An arginine on a helix of ribonuclease VapC1, from Aquifex aeolicus, marked this binding site, offering a nanobody a charged tip for polar bonds and a long stem for packing. Every structure and binding verdict here came from calculation, not from the bench.

Target sequence: MNSEKVFVDGNVIVDIFDERRVNHKYSVQAIRILLANKFDLLTSSDLITTVYYVLSKIDKKKALSDIKEVVNILEIIPFGKAEVEKAIELMEGDKNFKDLEDTLQYVLAKKEGCKLILSNDKSFYSPDIEVLTTEEFCERWNTL

Starting nanobody: QVQLQESGGGLVQPGSSLRLSCAASGFVFKLANMHWVRQAPGKGPEWVSSINNDGGTTNYATSVKGRFSISRDNPSKTLYLQMNSLRPEDSAVYYCARTYTDKIPLNDSDFDYRGQGTQVTVSS

In silico complex, binder last:
């Protein structure tokens, strides 16, 4: 049974749809590897709207089409007050959690049992779930 | 829900050309490797051609190399097969198919999904 779960940060999703971004090729490659090996890919509902906002600055109609496609390959994690309160609590108790958005994503990834957070934000902090950039993921996968 | 819709088949004479299209939806097209597979009556499926996700690598079966050309347009989510110098032995139902692996598929079980097909008939 066990498909391992990977949390995909919004910057990786934007990378897939914007060929001009420096990490485009690594992010495409990382997601292709994950799909080929039947990993469960997850992201949060708030990241979906952030991705749409970023892509819509380029082409609003294309941005909606891109979102329509990507939700077919990602599980969307809903969240509410409890998850926001946990994120605030973590930031108050551990100064390594510096950003509320990232901390919320960590809370969601932990709640869902993700084994990996895939993010090109070098400041993304996780005390226990491994965080890899898409380049780091691709390099590790190649060493088996 | 994944959909692959082939079109462009028809009845043509030997030496003619046809251009097949495959419209894709329900997945992120530019992440997938795409393939053409054909099946003649009473025969098993035959791999024809492959193209990787960004179009940089193409592969062809020896029976079609030099006559057929695979291409893709990622913005329109469409796969193409240009078939030139058609022969009666090219007559088959042509399917487009999707994979995420980089391996050249060797048999039908290597594909994740295939479309409904379009008929190509080459006869005098």
């Amino acid at each position: 049974m066990n498909s391992e779960k990977v949390f995909v940060d919004g910057n990786v999703i934007v990378d897939i749809f914007d060929e001009r971004r420096v990490n485009h090729k690594y992010s495409v490659q990382a997601i292709r590897i994950l799909l080929a090996n039947k990993f469960d890919l997850l992201t949060s509902s708030d990241l979906i709207t952030t991705v749409y906002y970023v892509l819509s600055k380029i082409d609003k109609k294309k941005a909606l089409s891109d979102i329509k496609e990507v939700v077919n390959i990602l599980e969307i994690i809903p969240f509410g007050k409890a998850e926001v309160e946990k994120a605030i609590e973590l930031m108050e108790g551990d100064k390594n959690f510096k950003d509320l958005e990232d901390t919320l994503q960590y809370v969601l990834a932990k709640k869902e049992g993700c084994k990996l957070i895939l993010s090109n934000d070098k400041s993304f902090y996780s005390p226990d779930i491994e965080v890899l950039t898409t380049e780091e993921f691709c390099e590790r996968w190649n060493t088996l | 829900q994944v959909q692959l819709q082939e079109s462009g088949g028809g009845l043509v004479q030997p030496g003619s050309s046809l251009r097949l299209s495959c419209a894709a939806s329900g997945f992120v097209f530019k992440l997938a490797n795409m393939h053409w597979v054909r099946q003649a009556p009473g025969k098993g499926p035959e791999w024809v051609s492959s193209i990787n996700n960004d179009g940089g690598t193409t592969n062809y079966a020896t029976s079609v190399k030099g006559r057929f050309s695979i291409s893709r347009d990622n913005p329109s989510k469409t796969l193409y097969l240009q078939m030139n110098s058609l022969r009666p032995e090219d007559s088959a139902v042509y399917y487009c198919a999707r994979t995420y692996t980089d391996k050249i598929p060797l048999n039908d079980s290597d594909f994740d999904y295939r479309g409904q097909g379009t008929q190509v008939t080459v006869s005098s």

Numbering runs sequentially along each chain, without an antibody scheme. Initially, the binder surrounded that arginine, Arg32, with Leu31 and Asn33 from CDR1, Asn53 from CDR2 and Asp102 from CDR3. Each variant was compared with the reference, the best design up to that point.

## Position 30

Binder lysine 30 was mutated to isoleucine. This CDR1 lysine had rested against target Ile16 and Phe17, hydrogen-bonding to the Ile16 backbone. Predicted binding was slightly stronger, and the variant became the reference.

Isoleucine kept the packing without the hydrogen bond, and binder Val28 gained contact with target Val70. A nonpolar side chain probably suited this greasy patch.

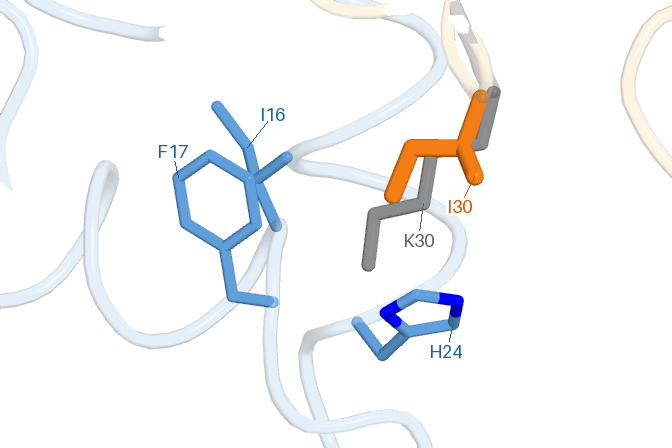
Lysine 30 (gray) to isoleucine (orange), with target Ile16, Phe17 and His24 in blue. Throughout, dashed lines are the polar contacts of just the one model drawn; the discussion ignores those that don't recur across predictions.

## Position 102

Binder aspartate 102, which had formed a salt bridge with target Arg32, was mutated to threonine. The change was predicted to impair binding and was dropped.

Threonine made no lasting contact. Hydrogen bonds appeared elsewhere, but apparently could not make up for losing this charge pair and another between binder Asp112 and target Lys38.

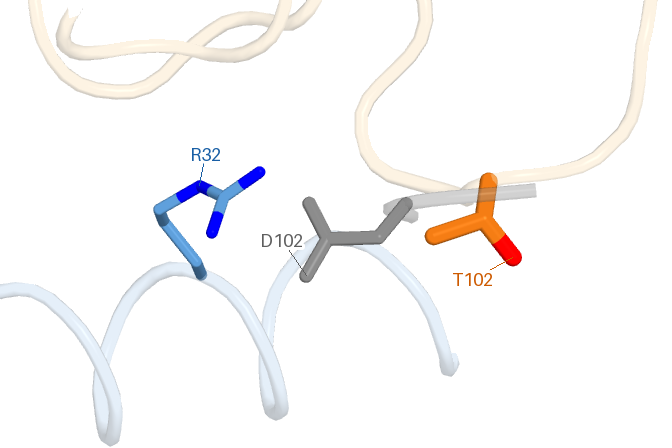
Aspartate 102 to threonine, with target Arg32.

## Positions 26, 30 and 53

This variant changed binder glycine 26 to histidine, isoleucine 30 to alanine and asparagine 53 to glutamine. On the target, glycine had grazed Asn72, isoleucine had covered Ile16 and Phe17, and asparagine had leaned on Arg32. Predicted binding was weaker, so the reference stood.

Histidine settled against target Asn72, but alanine lost the hydrophobic patch and glutamine only brushed target Val28 and Arg32. Lost packing was a plausible cause, though no mutation was isolated.

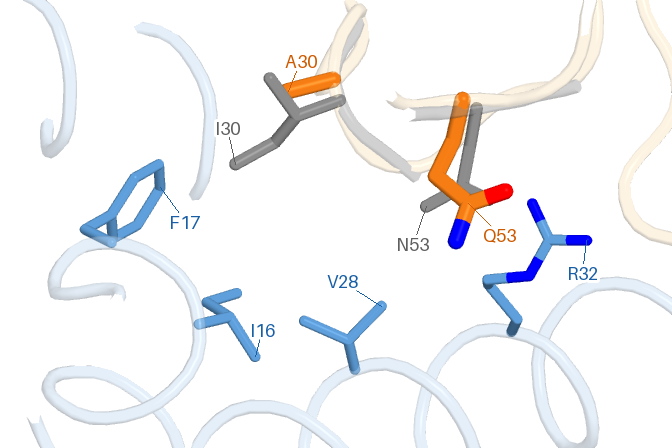
Asparagine 53 to glutamine and isoleucine 30 to alanine, with target Ile16, Phe17, Val28 and Arg32.

## Position 32

Binder alanine 32, in faint contact with target Arg32, was mutated to valine. This was predicted to impair binding severely, and alanine stayed.

The model found no reliable placement for the nanobody, so contacts could not explain the result. The branched side chain may have crowded CDR1 as it then stood.

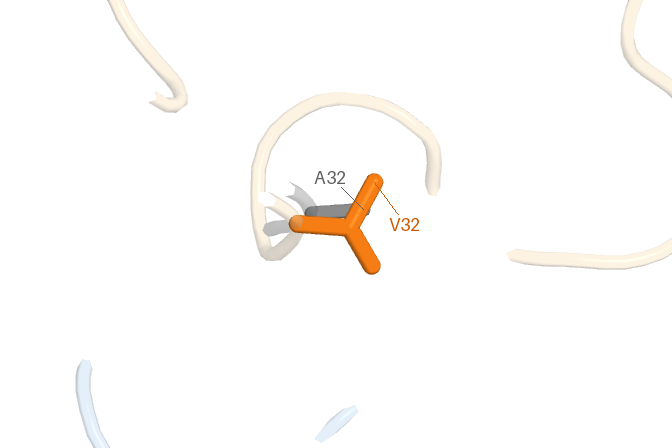
Alanine 32 to valine, with the old binder overlaid on the new pose and no target residue near enough to draw.

## Positions 33, 53 and 104

Binder asparagine 33 was mutated to aspartate, asparagine 53 to glycine and isoleucine 104 to leucine. Asn33 had hydrogen-bonded to target Arg32 and Asn53 had lain against it, while Ile104 had no stable contact. Predicted binding was essentially unchanged, and the reference was retained.

Aspartate formed a salt bridge with Arg32, whereas glycine and leucine did not engage the target. The new charge pair may have offset the lost packing.

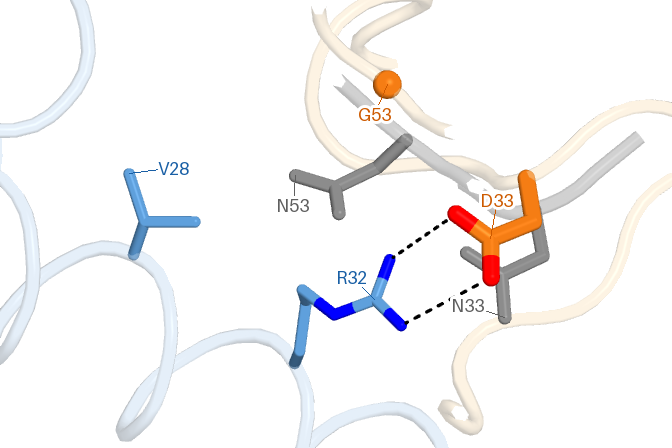
Asparagine 33 to aspartate and asparagine 53 to glycine, with target Val28 and Arg32.

## Positions 32, 33 and 101

The binder mutations were alanine 32 to valine, asparagine 33 to serine and threonine 101 to serine. Asparagine had hydrogen-bonded to target Arg32, which the other two only skimmed; threonine had also grazed target Ala36. Together they were predicted to improve binding, and all were carried forward.

Ser33 preserved the hydrogen bond, binder Asn53 added one to Arg32, and binder Leu31 reached target Ile31. The backbone of binder Gly26 bonded to target Asn72. Since valine alone had fared badly, the smaller serines perhaps made room for it.

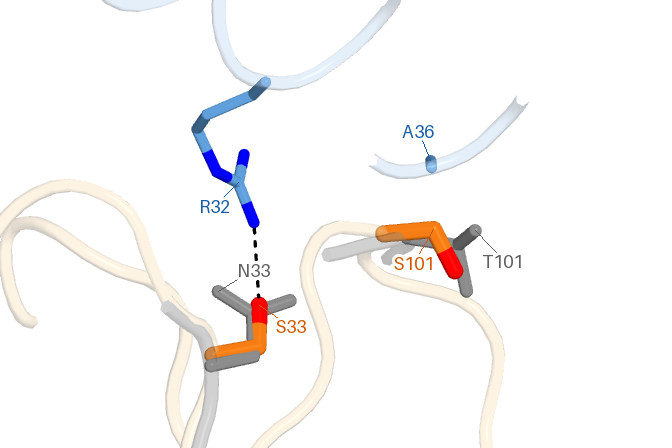
Asparagine 33 to serine and threonine 101 to serine, with target Arg32 and Ala36.

## Positions 26, 27 and 31

In CDR1, glycine 26 was mutated to arginine, phenylalanine 27 to arginine and leucine 31 to asparagine. Glycine had bonded to target Asn72, and phenylalanine had brushed target Glu69. Leucine had nestled against target Val28, Ile31 and Arg32, with a backbone hydrogen bond to the last. Predicted binding was far weaker, and the variant was discarded.

No dependable complex emerged. Removing leucine's nonpolar surface or disturbing the loop with adjacent arginines could each have contributed.

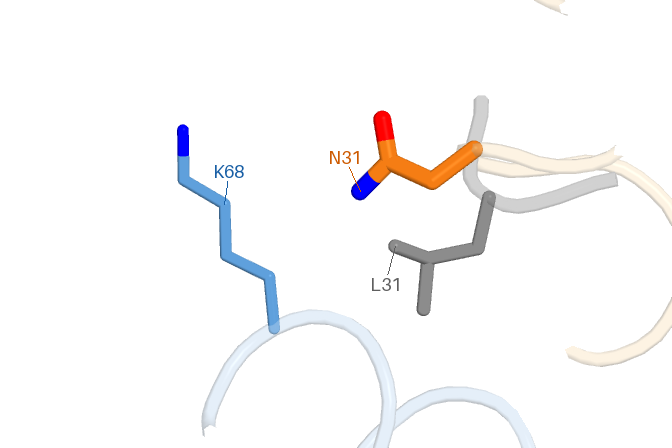
Leucine 31 to asparagine, with target Lys68 and the old binder overlaid on the new pose.

## Positions 28 and 100

Binder valine 28 was mutated to phenylalanine and tyrosine 100 to glutamine. Valine had sat against target Phe17, Glu69 and Val70. Tyrosine, in CDR3, had covered target Leu35 and Ala36 and made a backbone hydrogen bond to Arg32. The pair was predicted to impair binding greatly and was not kept.

The binding arrangement became uncertain. Phenylalanine may have been too bulky, or glutamine a poor substitute for an aromatic ring.

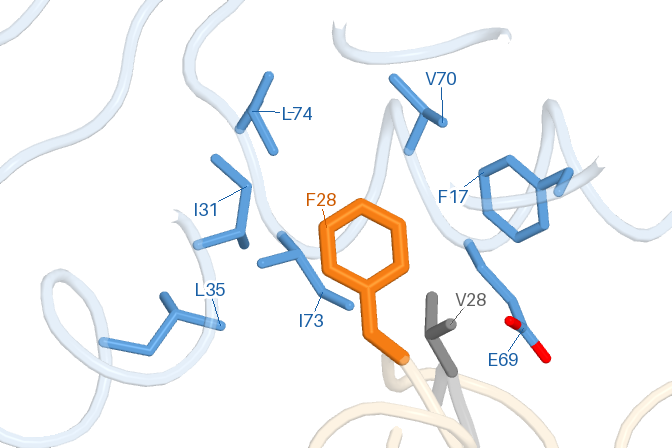
Valine 28 to phenylalanine, with target residues including Phe17, Glu69, Val70 and Ile73.

## Positions 29 and 111

This variant took binder phenylalanine 29 to tyrosine in CDR1 and phenylalanine 111 to alanine in CDR3. Neither had touched the target consistently. Predicted binding was stronger, and both mutations entered the reference.

The new residues made no stable contact either, and binder Asp112 lost its salt bridge to target Lys38. The contacts did not explain the gain; altered loop shape was one possibility.

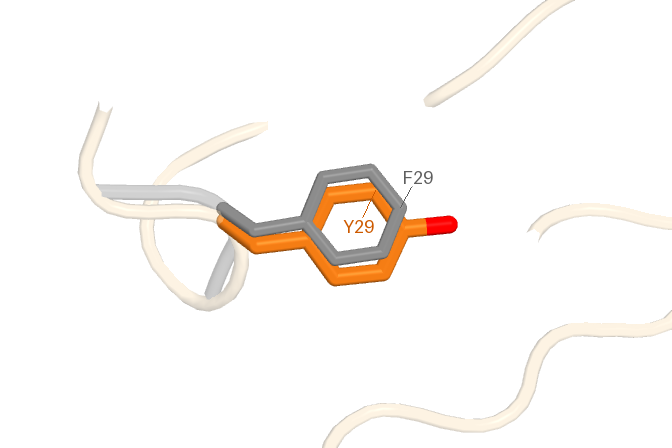
Phenylalanine 29 to tyrosine, with no target residue near enough to draw.

## Position 32 revisited

Binder valine 32, which only grazed target Arg32, was returned to alanine. The reversal was predicted to impair binding, so valine remained.

Alanine's contact was equally faint, but binder Asn53 and Tyr100 lost their hydrogen bonds to Arg32. In this background, valine probably helped indirectly by positioning the loops.

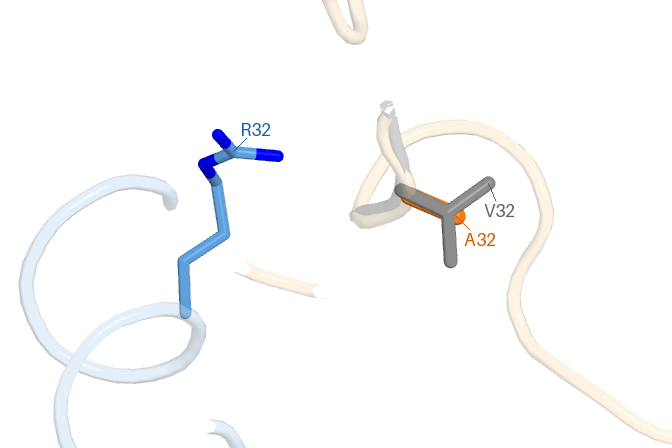
Valine 32 to alanine, with target Arg32.

## Positions 31 and 101

Binder leucine 31 and serine 101 were each mutated to tryptophan. Leucine had fitted against target Val28, Ile31 and Arg32, while serine had skimmed Arg32 and Ala36. Predicted binding was much weaker, leaving the reference in place.

The nanobody could not be placed with confidence. One or both large rings may have overfilled the space beside the target helix.

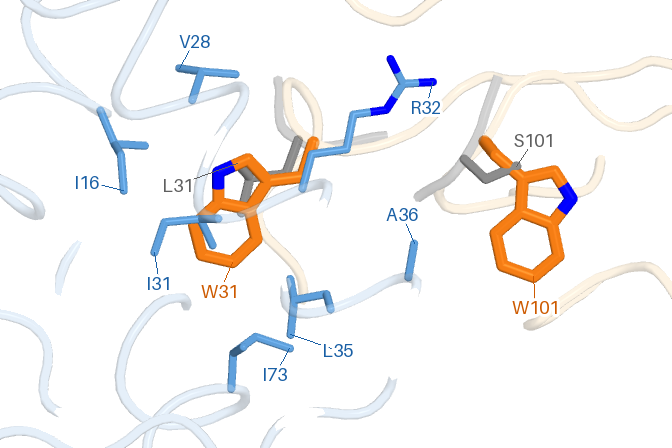
Leucine 31 to tryptophan and serine 101 to tryptophan, with target residues including Val28, Ile31, Arg32 and Ala36.

## Positions 32, 33 and 101 revisited

Binder valine 32 was mutated to alanine, serine 33 to asparagine and serine 101 to aspartate. Ser33 had hydrogen-bonded to target Arg32, with the others at its fringe. The combination was predicted to impair binding and was set aside.

Asparagine kept the bond, but aspartate merely brushed target Ala36, forming no salt bridge. Binder Leu31 lost target Ile31, and binder Tyr100 lost its bond to Arg32. Removing valine, already unfavorable alone, may have been enough.

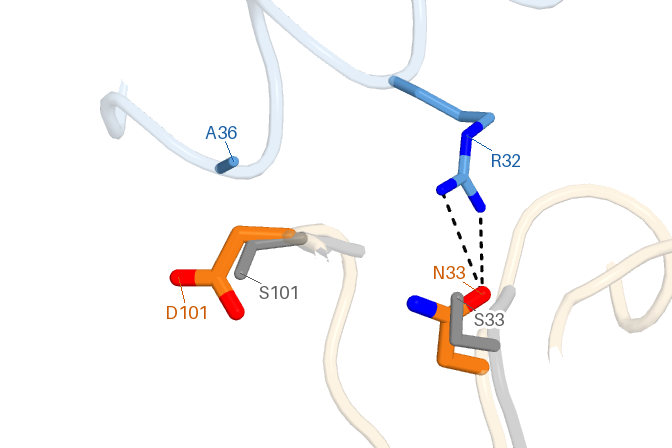
Serine 33 to asparagine and serine 101 to aspartate, with target Arg32 and Ala36.

## Positions 28, 32 and 100

The binder mutations were valine 28 to methionine, valine 32 to tyrosine and tyrosine 100 to methionine. On the target, the first had contacted Phe17, Glu69 and Val70, the second had grazed Arg32, and the third had engaged Arg32, Leu35 and Ala36. Predicted binding was far weaker, and none was adopted.

Met28 additionally reached target Ile16 and Ile73, but Tyr32 found no steady partner and Met100 lost target Ala36. Binder Gly26, Ile30 and Leu31 also shed contacts, suggesting that added bulk displaced CDR1.

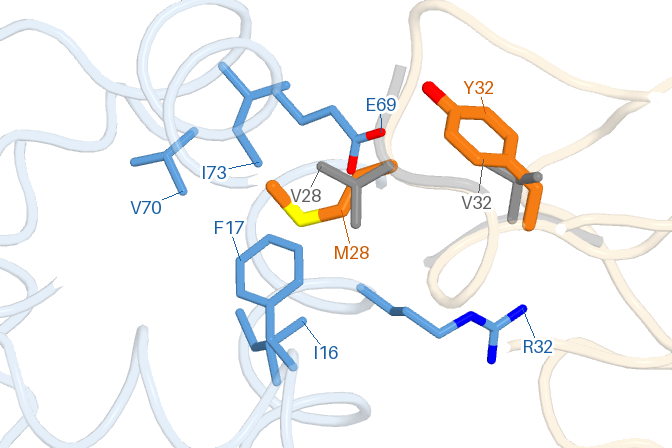
Valine 28 to methionine and valine 32 to tyrosine, with target Ile16, Phe17, Arg32, Glu69, Val70 and Ile73.

## Position 99

Binder threonine 99, in CDR3, was mutated to tyrosine. It had lightly touched target Arg32. The mutation was predicted to impair binding, and threonine was retained.

Tyrosine made no lasting contact, and the rest of the interface was unchanged, leaving the loss largely unexplained.

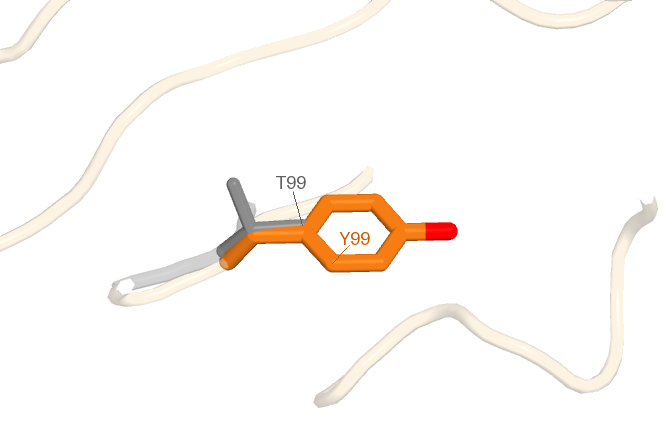
Threonine 99 to tyrosine, with no target residue near enough to draw.

## Positions 33 and 53

Binder serine 33 was mutated to aspartate and asparagine 53 to proline. Both had hydrogen-bonded to target Arg32, and asparagine had also rested against it. Predicted binding was weaker, so the reference held.

Asp33 gained a salt bridge to Arg32, but binder Asp102 lost its own, and proline scarcely reached the arginine. The variant seemingly traded one charge pair for another while giving up asparagine's contacts.

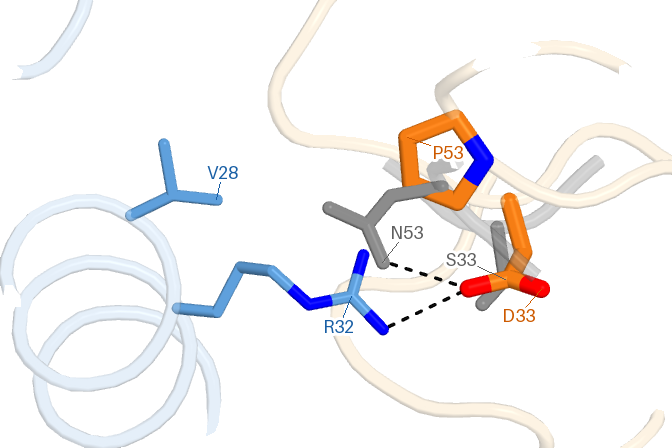
Asparagine 53 to proline and serine 33 to aspartate, with target Val28 and Arg32.

## The best design and its lessons

The best design was the variant made at positions 29 and 111, with predicted binding far stronger than at the start and a confidently modelled interface. Its new residues were Tyr29, Ile30, Val32, Ser33, Ser101 and Ala111.

Final sequence: QVQLQESGGGLVQPGSSLRLSCAASGFVYILVSMHWVRQAPGKGPEWVSSINNDGGTTNYATSVKGRFSISRDNPSKTLYLQMNSLRPEDSAVYYCARTYSDKIPLNDSDADYRGQGTQVTVSS

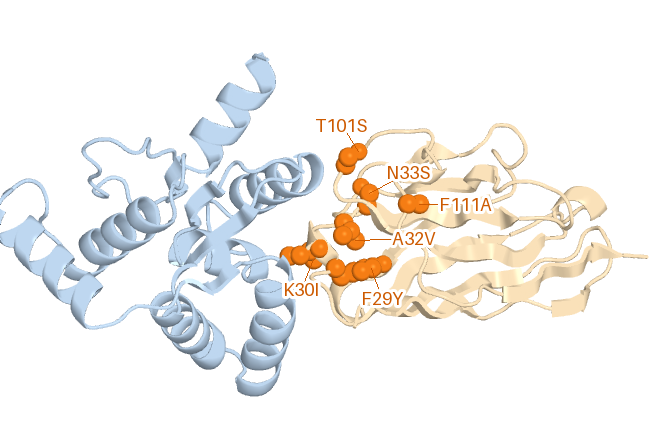
The final complex, with the target pale blue, the binder pale orange and side chains differing from the start as orange spheres.

The predictions favored a binder that enclosed target Arg32, with an acidic side chain at 102 and hydrogen-bonding ones at 33 and 53. They also favored modest nonpolar residues in CDR1: valine at 28 against target Phe17 and Val70, isoleucine at 30 against target Ile16, and leucine at 31 against target Val28 and Ile31. Binder Tyr100 covered target Leu35 and Ala36, while binder Gly26 and framework Lys77 held target Asn72 and Glu69, respectively.

The predictions disfavored removing the binder's charge at 102 or placing tyrosine at 99. Variants with bulkier residues at 28 or 31, or without Tyr100, also fared poorly, though these changes were only tested in combinations. Valine at 32 was favored only alongside other mutations, so even a residue with little target contact had to be judged in its surroundings.